An exposed strand edge beside a partly hydrophobic helix poses two chemical problems: a binder must satisfy backbone hydrogen-bonding groups and cover nonpolar side chains. Our target, a trafficking protein particle complex subunit from flowering plants, offers such a site to a 69-residue minibinder.

Target sequence: MASRSQLRLIFMQFSSITFGMAAIYSLYIINKSGGLIYYKDYGSSGRMDTNDSLRVASLWHSMHAISQQLSPVSGCTGIELLQADTFDLHCFQSLTGTKFFVVCEPGTQHMESLLKFSYELYTDYVLKNPFYEMEMPIRCELFDINLAQAVQKDRVAFLGR

Starting binder: DDEGERLPLRVILRANGKPVEIDVVNIKLSGDNTITIEVTYPDGSTAIFEATFDPDDPSKVTVTKIKEN

Predicted complex (target, then binder):
């Protein structure tokens, strides 16, 4: 017995959640040498082709390296946040030089927590695999599934906070 | 420049455990594999850098400061 108004409210909430998922555009994991080892597109369009994703990954790696040289002080480890008109770029760098980038709508909060959680997934499902070699592309379904679930749940939790 | 693209960027870097903020006020093409980057620091000083990309490996970049206030 759901009324038409109740169905519209549910649909509007579903549409809002779907659009909120688009606030995170993409996530990249890039090895210390600049190689793309993981890419995920969270936008509505699906995915870039392989050449486009590799080109963008090289861009993020290069911007990270360039920004270290722009620092007015020594001891710079790299970008923490890059703010542009149409996007924010957050970066977390592990001690081994693996870089985690997320591209999102400007002002999206809690991206550092998302990247740190992504690093924890990487350590738990990828690095603890005795057959995985560092700097190789990630081919672990459990990593991909858990990351996708966390992005969905963390969007709701981030918005609820 | 990409003659019509003045897209200022704010960049927050991590240095010695502390955030360091810089403003990139202009980026333009200055060669086939070279860009020029103008920055402003929080104290008001400025600098110009030149970044050159390896044509065979775009992930390799060399950055040189070519001017400062």
């Amino acid at each position: 017995m759901a009324s038409r108004s109740q169905l519209r409210l549910i649909f509007m909430q579903f549409s809002s959640i779907t659009f909120g998922m688009a606030a995170i555009y993409s996530l990249y994991i890039i090895n210390k040498s600049g190689g793309l080892i993981y890419y995920k597109d969270y936008g509505s369009s699906g995915r870039m082709d392989t050449n486009d994703s590799l080109r963008v990954a090289s861009l993020w790696h290069s911007m990270h390296a360039i920004s270290q040289q722009l620092s007015p002080v020594s001891g710079c480890t790299g970008i923490e946040l890059l703010q542009a008109d149409t996007f924010d770029l957050h970066c977390f760098q592990s001690l081994t030089g693996t870089k985690f980038f997320v591209v999102c709508e400007p002002g999206t909060q809690h991206m550092e927590s998302l990247l740190k959680f992504s690093y924890e997934l990487y350590t738990d499902y990828v690095l603890k695999n005795p057959f995985y070699e560092m700097e190789m592309p990630i081919r672990c379904e459990l990593f991909d599934i858990n990351l996708a679930q966390a992005v969905q749940k963390d969007r709701v939790a981030f918005l609820g906070r | 420049d990409d003659e019509g693209e003045r897209l200022p960027l704010r960049v927050i870097l991590r240095a010695n455990g502390k955030p360091v903020e810089i403003d990139v006020v202009n980026i333009k093409l200055s060669g086939d594999n070279t860009i020029t980057i103008e920055v402003t620091y929080p104290d008001g000083s400025t600098a110009i850098f030149e970044a050159t990309f390896d044509p065979d490996d775009p992930s390799k970049v060399t950055v040189t400061k070519i001017k400062e206030n």

Every structure and outcome here is a model's prediction, untested by experiment. Target residues are labelled as such; all others are the binder's. The binder's first strand pairs with target residues 77–83, while later strands cover the helix bearing target I66 and L70. Each candidate is compared with the incumbent, the best design so far.

We begin with L13->T. In the first strand, L13 nestles among target S67, S71, C76 and I79. The predicted association seems to hold, and the incumbent stays. Threonine keeps target C76 and hydrogen-bonds to the backbone of target G78, perhaps offsetting lost packing and lost backbone bonds nearby.

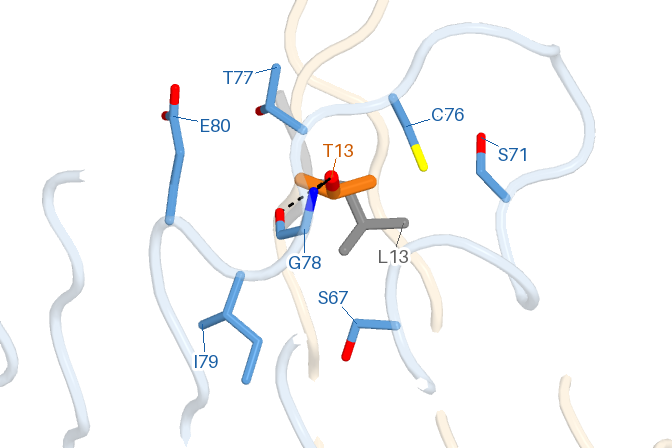
L13->T near target S67, C76 and G78, with the old side chain gray, the new one orange and target residues blue. In every panel, a dashed line is a polar contact in that particular model; some don't hold up in repeat predictions, and the text doesn't count them.

R10->L/I12->V alters two first-strand residues whose backbones pair with target Q83 and with target E80 and L81, respectively. The model expects binding to stay level, so neither swap is kept. The pairing survives, with added packing on target Q83 and E80. Backbone bonds plausibly care little which side chain is attached.

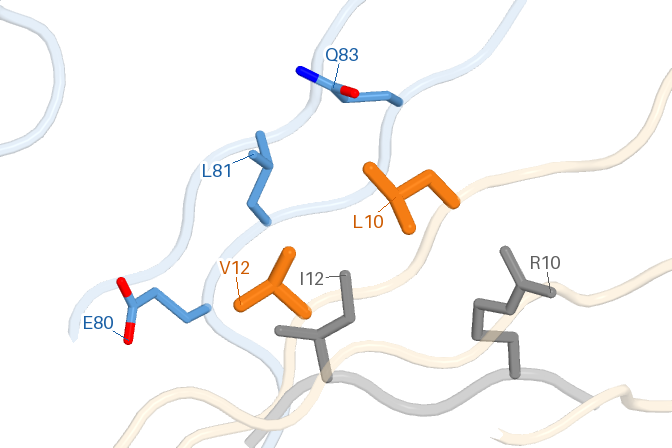
R10->L/I12->V beside target E80, L81 and Q83.

L13->Q/R14->Q replaces the nestled leucine and its neighbor, which forms a salt bridge with target E80. Modelled engagement likely remains steady, leaving the incumbent in place. Q13 hydrogen-bonds to the backbone of target S67 and G78, and Q14 to target E80. Neutral polar contacts apparently substitute without adding anything.

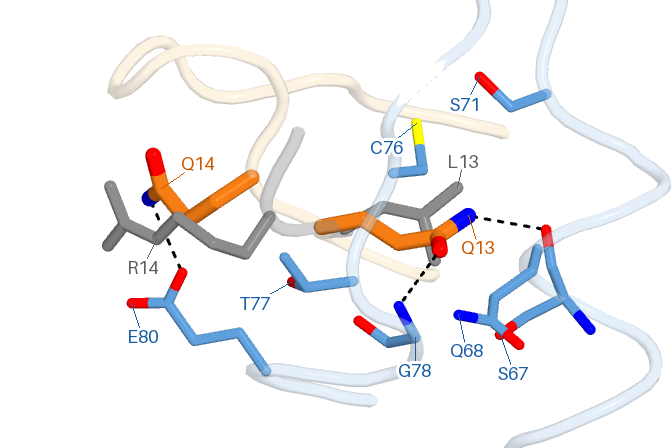
L13->Q/R14->Q among target S67, C76, G78 and E80.

N16->L/Y41->M removes two hydrogen-bonding side chains: the loop's N16 bonds to the backbone of target S74 and G75, and the fourth strand's Y41 to that of target L70. Predicted binding holds steady, and the pair is set aside. Those bonds vanish and the binder shifts, with M41 resting on target L70; fresh packing may compensate.

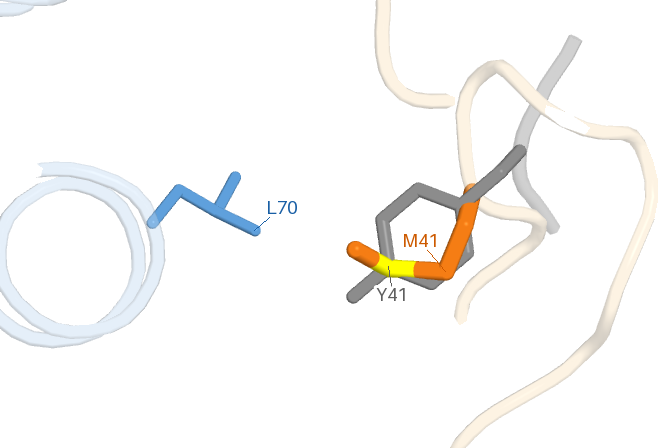
Y41->M beside target L70, with the old binder laid onto the new pose.

L9->E/L13->F changes two first-strand leucines, with L9 lying against target L82 and A84. Computed affinity falls, and the incumbent stands. The model cannot place this candidate reliably. A charge on a nonpolar patch or a ring in a tight space could be responsible.

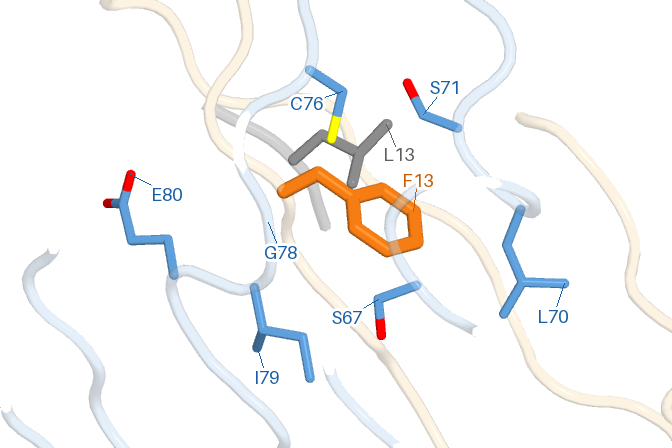
L13->F amid target S67, S71, C76 and I79.

L9->Q/L13->K puts an amide against target L82 and an amine near target I79. The predicted association seems to deteriorate, and both swaps are dropped. Again no dependable pose emerges. Shielding polar groups from water may be costly, though we cannot apportion the blame.

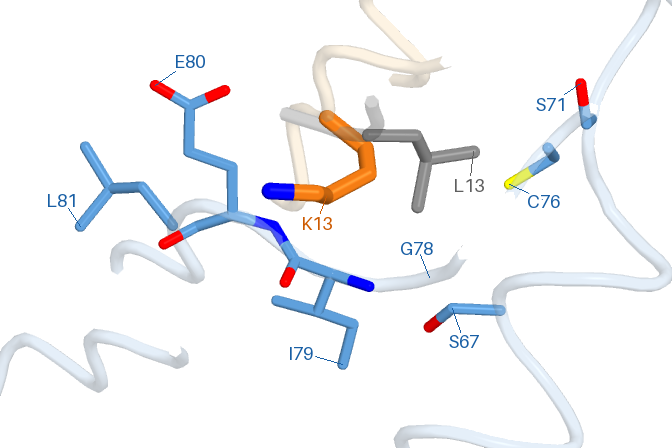
L13->K near target S67, C76 and I79, with the variant laid onto the earlier design's pose.

G4->E concerns a loop glycine with no lasting target contact. The model expects binding to rise, making this the new incumbent. E4 has no lasting contact either, so the interface offers no explanation.

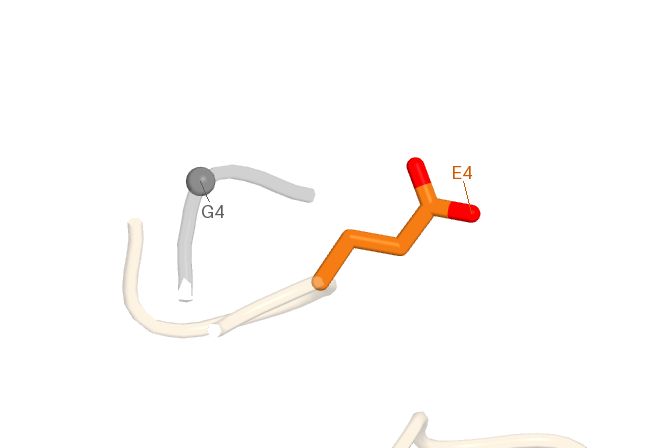
G4->E, with the old binder laid onto the new pose and no target residue close enough to draw.

In K28->F/V63->Q, third-strand K28 grazes target F11, while sixth-strand V63 rests on target I66 and Q69. Modelled engagement likely fades, so the incumbent stays. F28 finds no steady partner. Q63 hydrogen-bonds to target Q69, but the binder shifts, and V39, F53 and V61 lose contacts with target L70 or I66. That nonpolar cover may be worth more than the new bond.

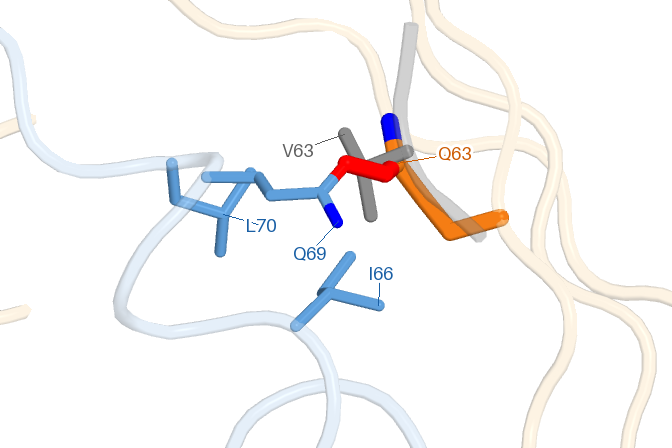
V63->Q beside target I66, Q69 and L70.

V11->M/L29->V lengthens a first-strand residue touching target L82 and shortens a third-strand residue touching target L7 and F11. Predicted binding improves, and both swaps are carried forward. M11 keeps target L82, V29 keeps target L7, and L13 gains target G78. Flexible methionine may fit better between the target's strand and helix, but neither swap is isolated.

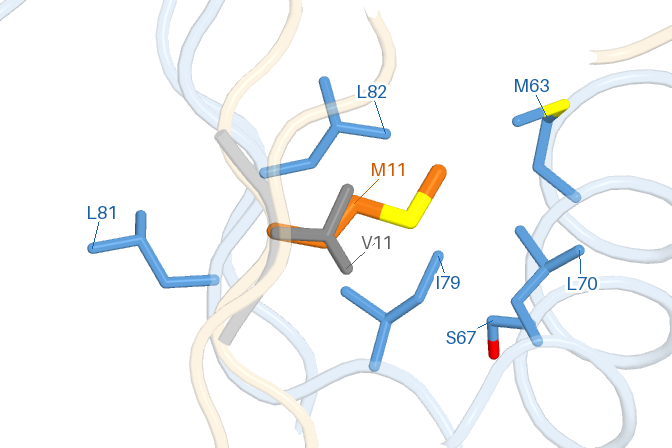
V11->M among target S67, L70, I79 and L82.

L9->S/K28->R shrinks the leucine covering target L82 and A84 and changes a lysine now without steady contact. Computed affinity falls, and the pair is discarded. R28 stays unengaged, while S9 only brushes target Q83 and A84. Uncovering target L82 is the likelier cause, consistent with both earlier polar swaps at position 9.

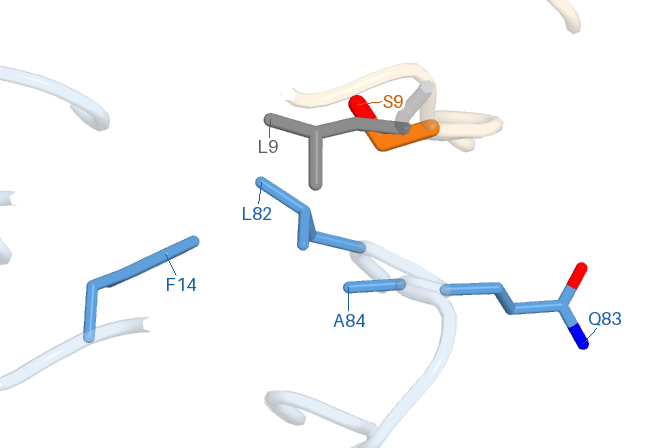
L9->S near target L82, Q83 and A84.

L13->E brings an acid into the pocket formed by target S67, S71, C76, G78 and I79. The predicted association seems to weaken, and leucine stays. E13 hydrogen-bonds to target S67, but R14 and N16 lose bonds to the target's backbone. Since threonine and glutamine were tolerated, partly buried charge seems a likelier problem than polarity itself.

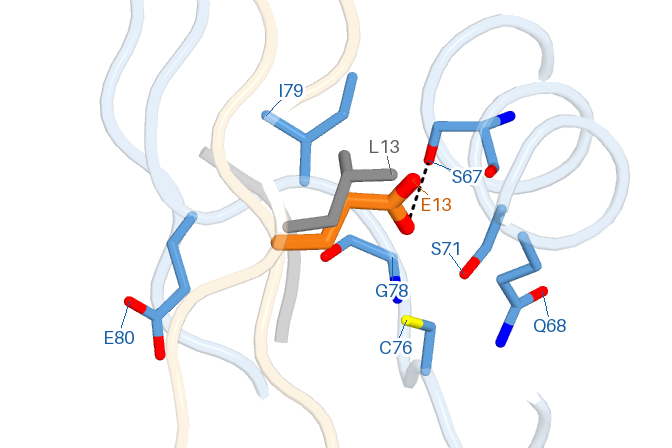
L13->E among target S67, C76, G78 and E80.

E5->D shortens a loop residue that skims target M12. The model expects binding to hold, and the swap is not adopted. D5 forms a salt bridge with target R4, perhaps too exposed to water to contribute much.

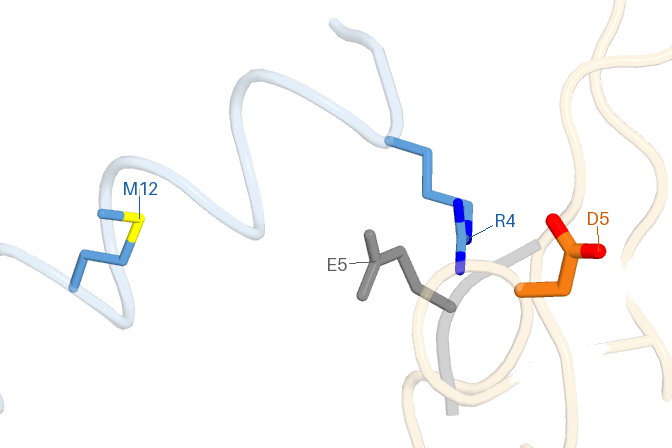
E5->D near target R4 and M12.

E3->R/V24->S reverses a loop charge paired with target R4 and replaces a third-strand valine that hardly reaches target L70. Modelled engagement likely intensifies, giving a new incumbent. Neither new residue steadily touches the target. Elsewhere, I12, I27 and I37 gain packing on target E80, M63 and L70, respectively, so the benefit may be indirect.

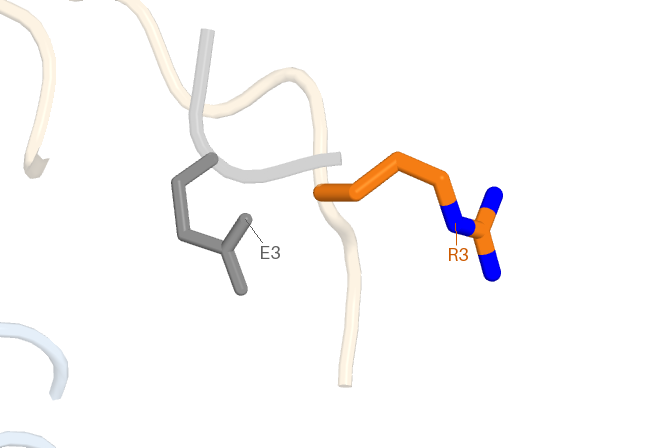
E3->R, with the old binder laid onto the new pose and no target residue within drawing distance.

I22->L/P58->L changes a second-strand contact with target L70 and a loop proline whose backbone bonds to target S62. Predicted binding improves, and both swaps join the incumbent. Those contacts persist, while L58 adds packing on target Q6 and S58, and F53 gains target L59. Broader helix coverage is a plausible reason, although either swap could contribute.

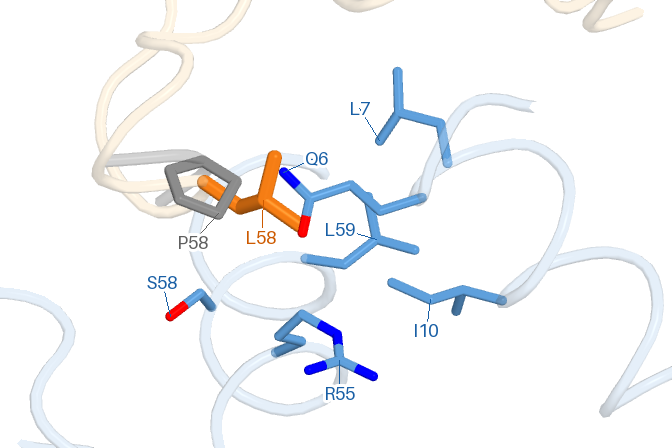
P58->L near target Q6, L7, S58 and L59.

I35->Y/F49->L enlarges a fourth-strand residue lightly touching target L7, F11, M63 and I66, and shrinks a fifth-strand residue covering target Q69 and L70. Computed affinity falls sharply, and the incumbent remains. Y35 packs against target L7 and bonds to its backbone, and L49 keeps both partners, but I12, L13 and V29 each lose a contact. Tyrosine may crowd the interface, or leucine cover less; the contacts hardly explain so large a drop.

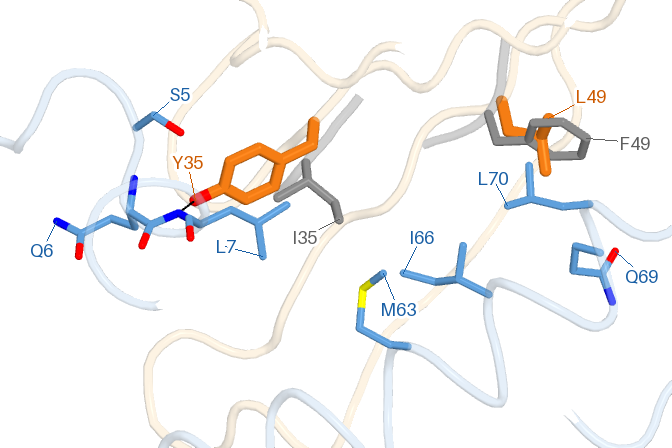
I35->Y/F49->L with target L7, M63, I66, Q69 and L70.

I27->F/F53->L adds a ring in the third strand, against target M63, and removes one in the fifth, against target L7, L59 and S62. The predicted association seems to hold, so neither is retained. F27 additionally reaches target F11 and I66, whereas L53 keeps only target L7. Gains and losses may cancel.

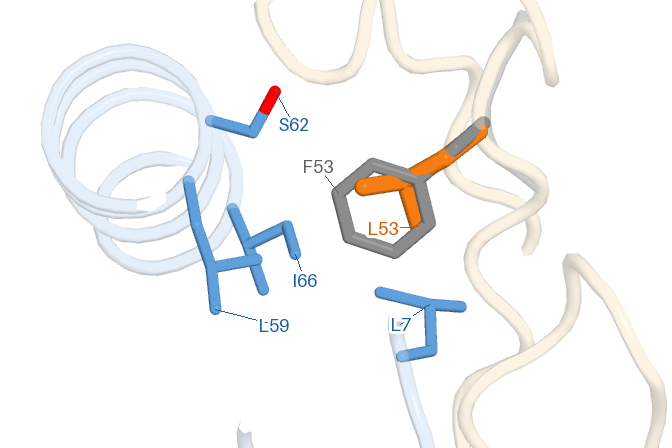
F53->L near target L7, L59, S62 and I66.

M11->V/L22->I restores two starting residues. Both current ones touch target L70, and M11 also covers target L82. The model expects binding to fall, and the incumbent stands. I22 keeps its contact, but V11 only grazes the target, which suggests that methionine's reach matters without isolating it.

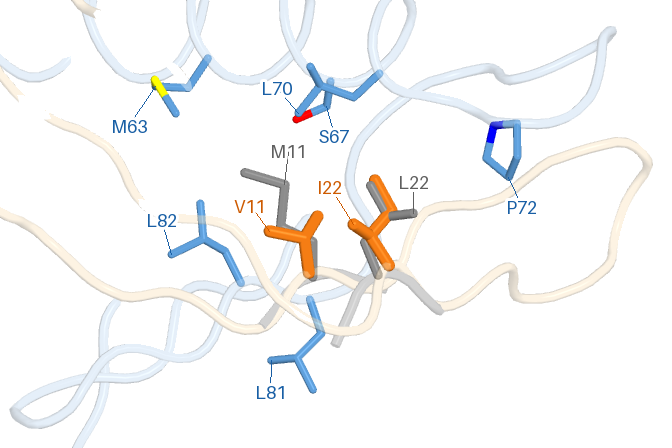
M11->V/L22->I among target S67, L70, L81 and L82.

The best design therefore carries E3->R/G4->E/V11->M/I22->L/V24->S/L29->V/P58->L. It has a confidently modelled interface and is predicted to bind far better than the start.

Final binder: DDREERLPLRMILRANGKPVELDSVNIKVSGDNTITIEVTYPDGSTAIFEATFDPDDLSKVTVTKIKEN

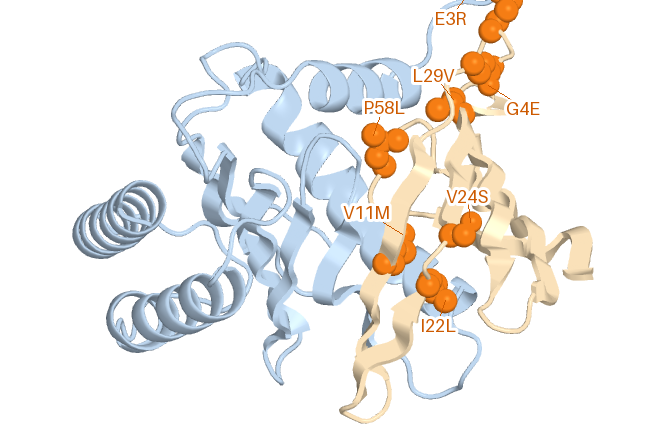
The final complex, with the target pale blue, the binder pale orange and side chains that differ from the start as orange spheres.

The predictions favor a binder whose residues 10–14 pair with the target's strand edge, with some freedom of side chain at 10, 12 and 14. Position 9 appears to need a hydrophobe over target L82, and position 11 a long, flexible one bridging target L70 and L82. Position 13 accepts leucine or a modest neutral polar residue.

Over the target's helices, the favored design keeps nonpolar side chains at 22, 49, 53, 61 and 63, with leucine at 58, though the evidence comes from paired swaps or unchanged contacts. The predictions argue against charge at 13 and, less conclusively, against a ring there, polar residues at 9 or 63, and tyrosine at 35 combined with leucine at 49. Avoid trading nonpolar cover of target I66, L70 and L82 for a lone hydrogen bond.